The target is 5-carboxymethyl-2-hydroxymuconate isomerase, an enzyme from bacteria of the family Streptomycetaceae, and the binder is a nanobody.

Target sequence: MPHIVVEYSDTLTDAFDRRAFGLALHPVVAKTVDTQVAGCKTRFRRVEDAVLADGAPHHAMIHIEVAILSGRDAETKRELSGAVLEVARAHLAPVPGLTVQTTVNVTDLDRAWYAKDEQVFPA

Starting nanobody: DVQLVESGGGLVQPGGSLRLSCAASGFTGPIFAEGWFRQAPGKEREFIGSILVNRNTKFYAVSEKGRFTISRDNSKNTLYLQMNSLRPEDTAVYYCAAVERLGKHVYTIYWGQGTLVTVSS

Computed backbone of the complex, before any changes:
Amino acid sequence: MPHIVVEYSDTLTDAFDRRAFGLALHPVVAKTVDTQVAGCKTRFRRVEDAVLADGAPHHAMIHIEVAILSGRDAETKRELSGAVLEVARAHLAPVPGLTVQTTVNVTDLDRAWYAKDEQVFPA
Amino acid sequence: DVQLVESGGGLVQPGGSLRLSCAASGFTGPIFAEGWFRQAPGKEREFIGSILVNRNTKFYAVSEKGRFTISRDNSKNTLYLQMNSLRPEDTAVYYCAAVERLGKHVYTIYWGQGTLVTVSS
Repeated sequence: MPHIVVEYSDTLTDAFDRRAFGLALHPVVAKTVDTQVAGCKTRFRRVEDAVLADGAPHHAMIHIEVAILSGRDAETKRELSGAVLEVARAHLAPVPGLTVQTTVNVTDLDRAWYAKDEQVFPA
Repeated sequence: DVQLVESGGGLVQPGGSLRLSCAASGFTGPIFAEGWFRQAPGKEREFIGSILVNRNTKFYAVSEKGRFTISRDNSKNTLYLQMNSLRPEDTAVYYCAAVERLGKHVYTIYWGQGTLVTVSS
């Protein structure tokens, strides 16, 4: 059930290893919120144009929205945002002079209304 | 051995132009990114601009607003800094830096020795 949306500055296309990040992220998220890797879904949105801080072109961002089923307590959500931030930091290559702000927000999916399905189509 | 050698510094009149070069050699892995920095006497080292080698993506400090241009000749493994409309406050030692990719998520940063630019009447 974890839905993870990553928005990132276009300037980080080569510096941010997105596939490796997503694959490293899923076990960390699943462990932190007591769920399975099989339900984790991470998608990436490249931001072509952004205004950050004072507008200087050396500013860049990575913002991560993590949606989990409701019912986890504040301590779990706080631990989750910290853990996700650390994985993102570990997958960002240094670029001289670039200032990268990485942020994570955790939201609830309403357990009463969330629906899922899986279909496996045989060959 | 990895070497970054800056050249092209010297004395120039206010309003003049200068082109700096940074020749890179001895890298065993690909160069991921390169950049120019400068340090005036008694000041902290200041970012000028950088380039991602593979995509030719460039970043500039706000203070350089259109006067300086970074470029790279990949065949010569050489980074350039074109500086126009030079002012006395541009007087500094100019350094290049390069980031070598040694493996998945393994990077090393190297610095050159610097080249002096003096802008004076």

The site combines helices and loops. The target's helices supply T13, D14, A15, A20, A90 and H91, while its loops supply T11, D17, A56 to H58, and a largely nonpolar stretch from A93 to L98. Numbering runs sequentially along each chain and follows no antibody scheme.

All structures and binding effects here are computed, not measured in a laboratory. Each variant makes one mutation in the parent, meaning the best nanobody so far, and is compared with it.

## Variant 1: F32→M

F32, in the nanobody's CDR1 loop, rests against the target's D14, A15, A93 and V95. Is F32→M expected to raise or lower affinity?

Result: Expected to lower it. Methionine yields no reliable model of the complex, so its contacts are unknown. A flexible chain may cover this patch less well than a flat ring.

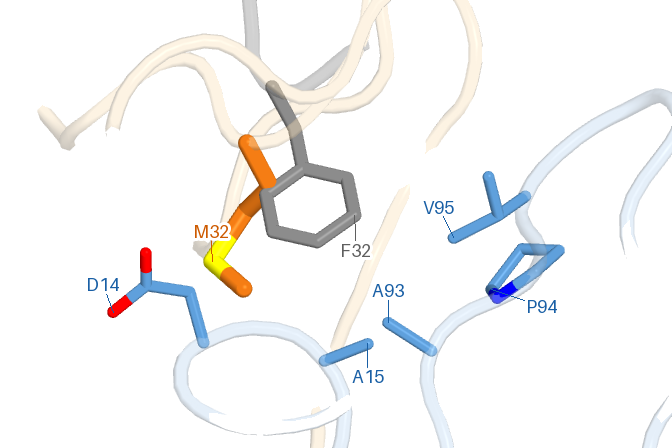
F32→M, with the old side chain in gray, the new one in orange, and target residues D14, A15, A93, P94 and V95 in blue. Dashes in these pictures mark polar contacts in a single prediction; some don't hold up in repeat predictions, and the text doesn't count them.

## Variant 2: K104→R

K104, in CDR3, only grazes the target's D17 and A20. Would predicted binding suffer with K104→R?

Result: No, it holds steady. Arginine forms a salt bridge with D17, and the binder's R55, T57 and F59 gain contacts with the target's D14, T11 and H58, respectively. These additions bring no clear benefit, so the parent keeps lysine.

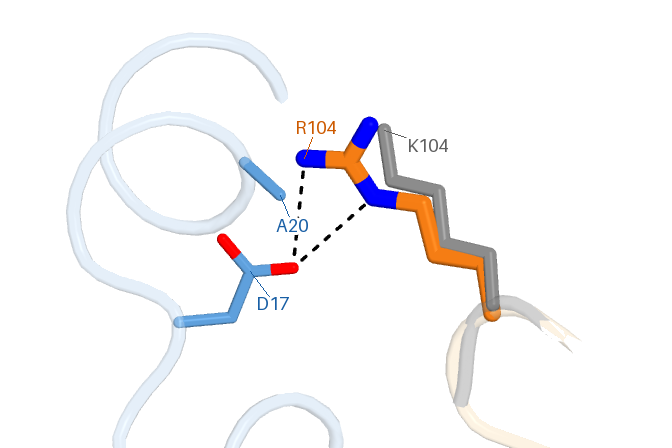
K104→R beside the target's D17 and A20.

## Variant 3: H105→R

H105, in CDR3, hydrogen-bonds to the target's D17 and lies against its H91. Does H105→R make a stronger or weaker predicted binder?

Result: Neither, and histidine stays. Arginine keeps the H91 contact but loses the hydrogen bond. Its positive charge near the acidic D17 may make up the difference.

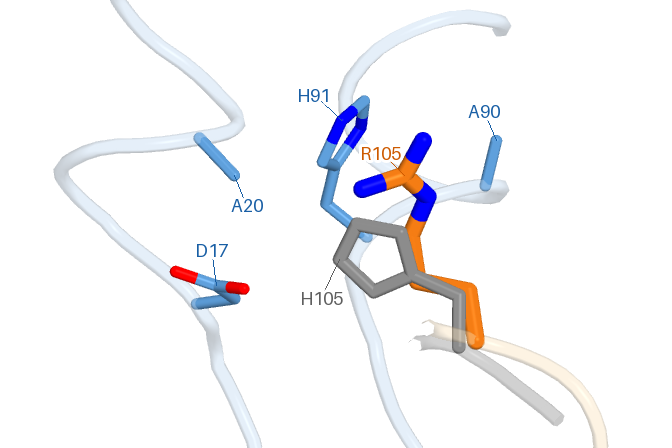
H105→R with the target's D17, A20, A90 and H91.

## Variant 4: H105→E

Glutamate now replaces the same histidine, next to the target's D17 and H91. Does H105→E leave modelled binding better or worse than the parent's?

Result: Worse. The variant cannot be placed on the target with confidence. Repulsion between glutamate and D17, both negatively charged, is a plausible cause.

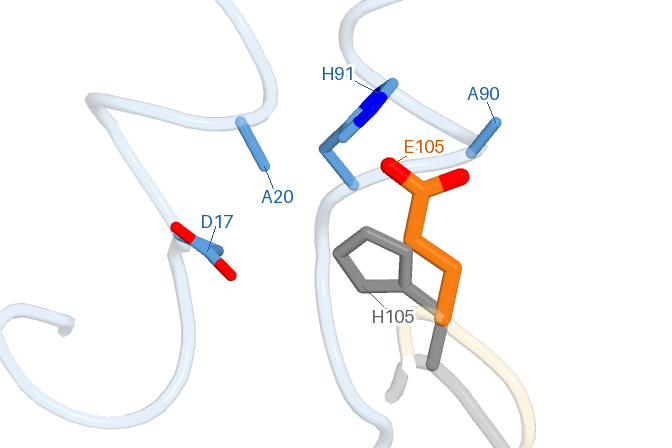
H105→E with the target's D17, A20, A90 and H91.

## Variant 5: F59→D

F59, in CDR2, sits against the target's T11, V95 and L98. Is F59→D expected to enhance or reduce affinity?

Result: Expected to reduce it. No dependable bound structure emerges. Aspartate is small, charged and costly to pull out of water, which probably makes it a poor partner for valine and leucine.

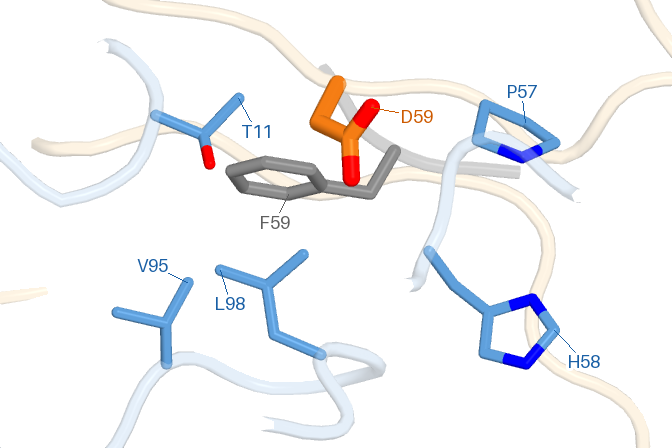
F59→D among the target's T11, P57, H58, V95 and L98.

## Variant 6: F32→Y

Tyrosine adds a hydroxyl to the CDR1 ring that touches the target's D14, A15, A93 and V95. Would F32→Y hurt predicted binding?

Result: Yes, it would. The bound arrangement is too uncertain to read contacts from. The hydroxyl may lack room or a hydrogen-bond partner, and since methionine also falls short, the patch seems to prefer a plain aromatic ring.

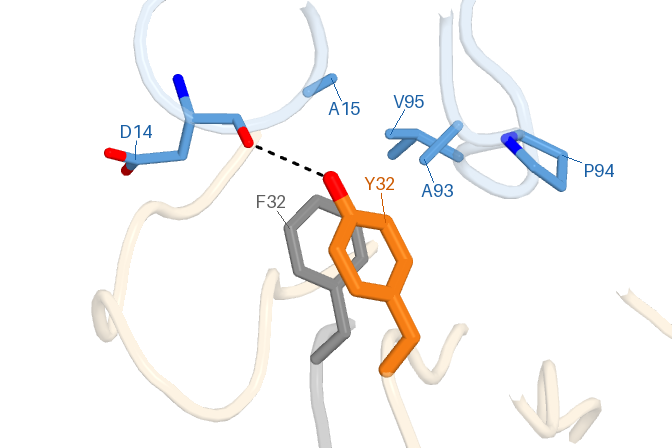
F32→Y with the target's D14, A15, A93, P94 and V95.

## Variant 7: L52→I

L52, in CDR2, touches the target's V95. Would you expect a stronger or weaker binder from L52→I?

Result: Predicted to be stronger, and this variant becomes the parent. Isoleucine touches the same V95, so the contacts alone do not explain the gain. Branching closer to the backbone may give a snugger fit at the same size.

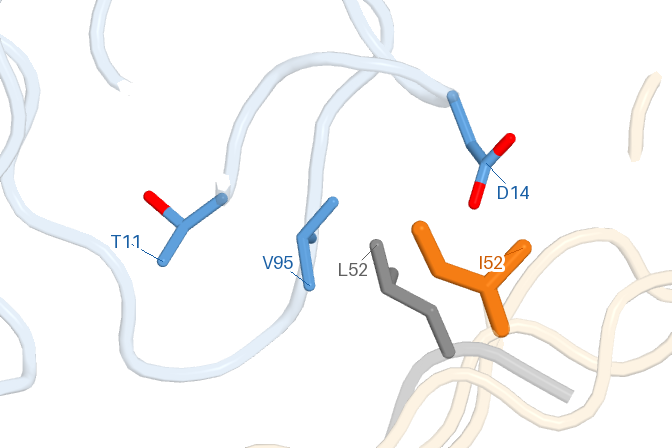
L52→I near the target's T11, D14 and V95.

## Variant 8: K104→R

In the parent carrying I52, K104 of CDR3 makes no lasting contact with the target. Is modelled binding better or worse with K104→R on this background?

Result: Better, and R104 joins I52 in the parent. Arginine forms a salt bridge with the target's D17, which may help. The same bridge brings no clear gain in variant 2, however, so its value seems to depend on context.

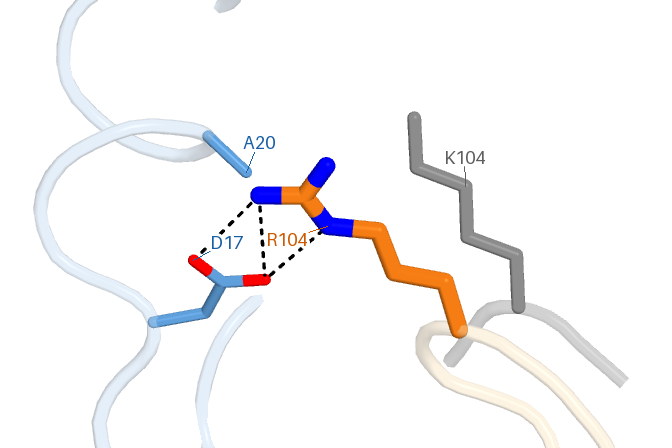
K104→R near the target's D17 and A20.

## Variant 9: N54→K

N54, in CDR2, lies against the target's D14 and hydrogen-bonds to it. Should we expect N54→K to raise or lower affinity?

Result: Expected to raise it greatly, and K54 is carried forward. Lysine still touches D14, though the hydrogen bond is gone. The binder's R55 gains a backbone hydrogen bond to D14, and its framework residue F37 now reaches the target's G97. Extra positive charge beside an aspartate, along with these adjustments, may explain the gain, although lysine shows no salt bridge of its own.

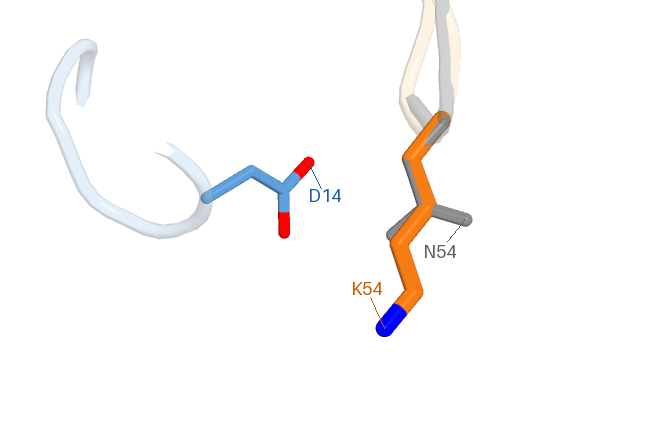
N54→K beside the target's D14.

## Variant 10: T57→S

T57, in CDR2, leans on the target's T11. Would predicted binding suffer if T57→S removed its methyl group?

Result: Yes, severely. Serine has no consistent contact with the target. Both residues carry a hydroxyl, so the methyl probably matters, either by meeting T11 or by helping CDR2 hold its shape.

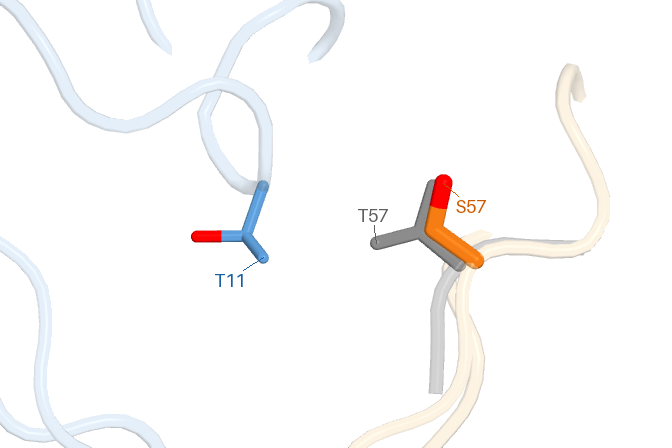
T57→S beside the target's T11.

## Variant 11: R55→S

R55, in CDR2, presses against the target's D14, forming a salt bridge and a backbone hydrogen bond with it. Does R55→S give a stronger or weaker predicted binder?

Result: Weaker. Serine manages a hydrogen bond to D14, but the salt bridge and packing disappear, and the binder's K54 loses its contact with D14 too. A short, neutral side chain apparently cannot replace arginine's reach and charge.

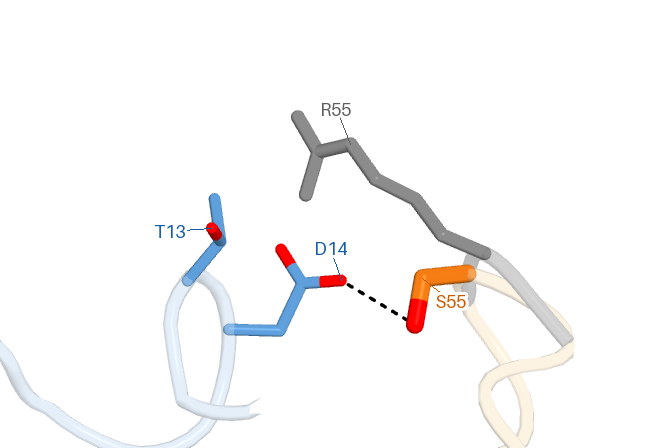
R55→S with the target's T13 and D14.

## Variant 12: H105→W

The parent's H105 still hydrogen-bonds to the target's D17 and touches its H91. Does H105→W leave computed binding better or worse?

Result: Worse. Tryptophan spreads across the target's D17, A20 and H91 but makes no hydrogen bond. Broader contact seems a poor trade when it puts a mostly nonpolar ring against a charged aspartate.

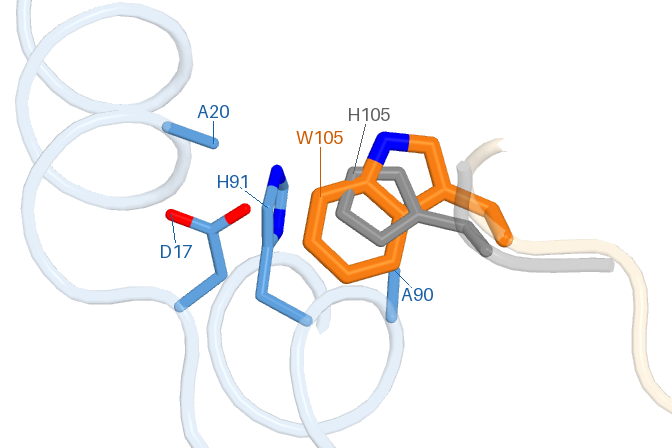
H105→W with the target's D17, A20, A90 and H91.

## Variant 13: R104→K

R104, in CDR3, forms a salt bridge with the target's D17. Is the reversal R104→K expected to enhance or reduce affinity?

Result: Expected to do neither, so the parent retains arginine. Lysine only brushes the target's D17 and A20. Together with variants 2 and 8, this suggests that the bridge is sometimes useful but not essential.

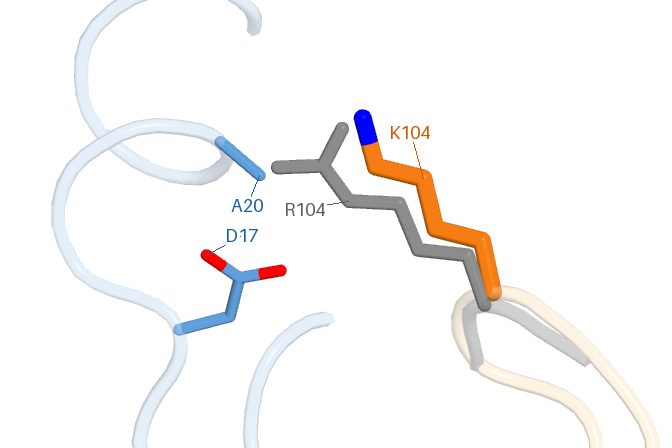
R104→K beside the target's D17 and A20.

## Variant 14: A33→T

A33, in CDR1, is tucked against the target's V95. Would A33→T harm predicted binding?

Result: Yes, by a wide margin. The prediction settles on no trustworthy complex. Threonine is larger and more polar than alanine, and it may crowd a space that only fits a methyl group.

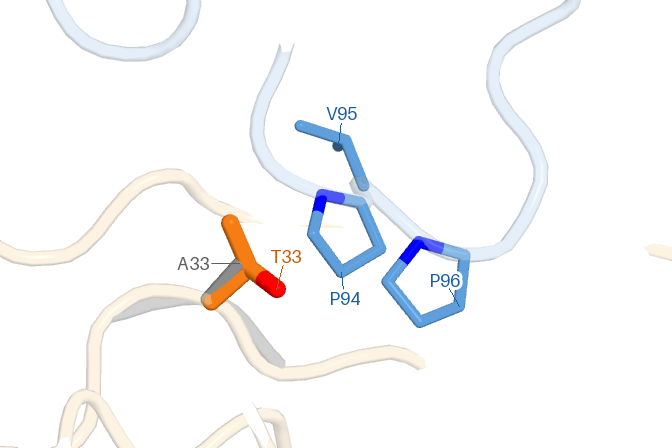
A33→T near the target's P94, V95 and P96.

## Variant 15: F59→S

In the current parent, F59 of CDR2 spans the target's T11, H58, V95 and L98. Would you call the F59→S variant a stronger or weaker predicted binder?

Result: Much weaker. Serine only skims the target's T11, P57 and L98, and the binder's S50 stops packing against the target's P96. As with aspartate at this position, the likely problem is the loss of a broad nonpolar surface.

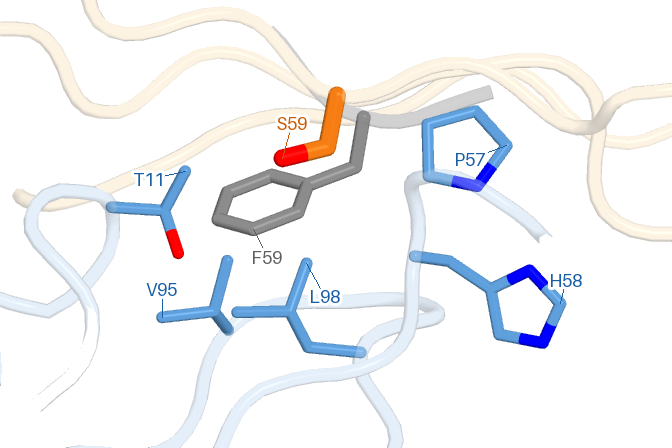
F59→S among the target's T11, P57, H58, V95 and L98.

## Variant 16: I52→F

I52, in CDR2, contacts the target's V95. Is modelled binding better or worse than the parent's after I52→F?

Result: Far worse. Phenylalanine reaches the target's D14 and A15 as well as V95. The binder's R55 picks up the target's T13, and its I109 and W111 meet the target's P96. However, the binder's F47 and S50 lose their packing on P96, and S50 loses its hydrogen bond to that proline's backbone. The bulky ring appears to shift the interface into a poorer fit.

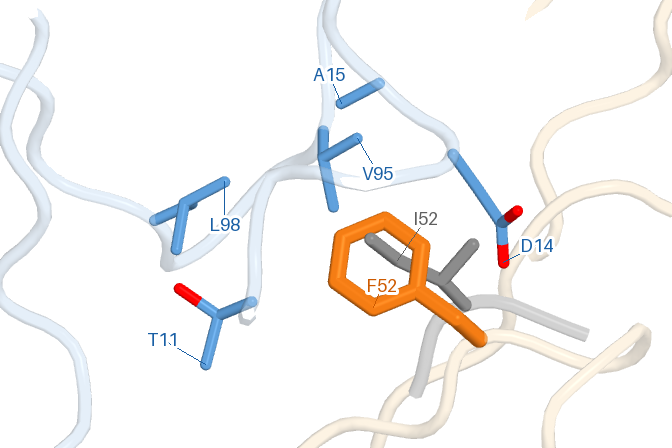
I52→F among the target's T11, D14, A15, V95 and L98.

## Variant 17: G103→S

G103, in CDR3, has no persistent contact with the target. Is G103→S expected to raise or lower affinity?

Result: Expected to do neither, and glycine stays. Serine does not engage the target steadily either, which probably explains why the small addition is tolerated.

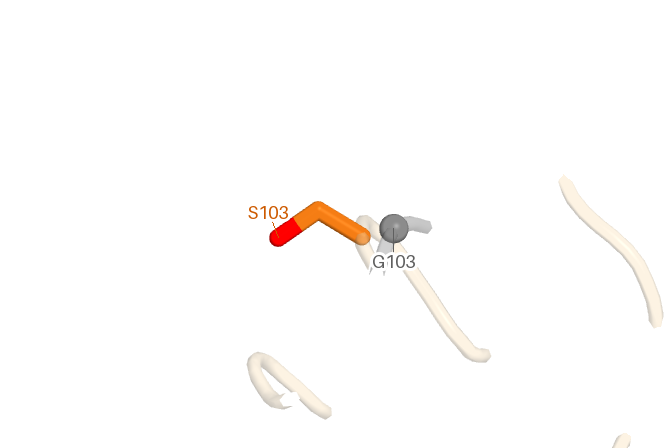
G103→S, with no target residue close enough to be drawn.

## Variant 18: H105→Y

Tyrosine replaces the CDR3 histidine that hydrogen-bonds to the target's D17 and rests on its H91. Would predicted binding suffer with H105→Y?

Result: Yes, it would. Tyrosine keeps the H91 contact and loses the bond to D17. Like tryptophan, and unlike arginine, it has no positive charge that might compensate.

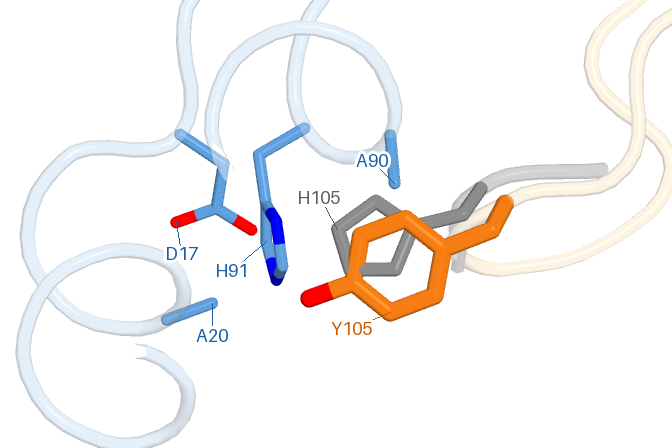
H105→Y with the target's D17, A20, A90 and H91.

## What the target wants

The best design overall is variant 9, which carries L52→I, N54→K and K104→R. It is predicted to bind far better than the starting nanobody, and its interface is modelled with confidence.

Final nanobody: DVQLVESGGGLVQPGGSLRLSCAASGFTGPIFAEGWFRQAPGKEREFIGSIIVKRNTKFYAVSEKGRFTISRDNSKNTLYLQMNSLRPEDTAVYYCAAVERLGRHVYTIYWGQGTLVTVSS

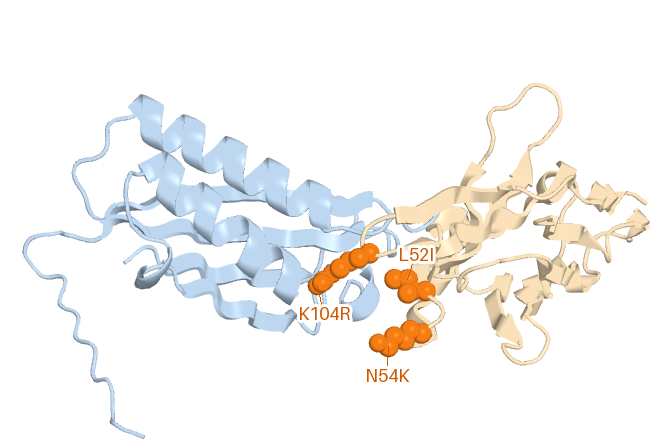
The whole final complex, with the target in pale blue, the binder in pale orange, and side chains that differ from the start as orange spheres.

The predictions favor a closely fitted nonpolar surface around the target's V95. On the binder, that means phenylalanine at 32 and 59, a small alanine at 33 and isoleucine at 52, with T57 meeting the target's T11 nearby. The target's P96 is held by the binder's F37, F47, S50 and V99, while the binder's Y107 covers the target's A93 and P94, though no variant tests those binder positions directly.

Near the target's aspartates, the predictions favor positive charge or a hydrogen-bond partner. The binder's K54 and R55 suit D14. Beside D17, binder position 105 does about equally well with histidine or arginine, and arginine at 104 helps in only one of the backgrounds tried.

The same predictions argue against extra bulk at binder positions 33 and 52, serine at 55 or 57, small polar residues at 59, methionine or tyrosine at 32, and an acid or a larger aromatic ring at 105. Touching more of the target is not enough, since the favored side chains match the local space and charge while leaving neighboring contacts intact.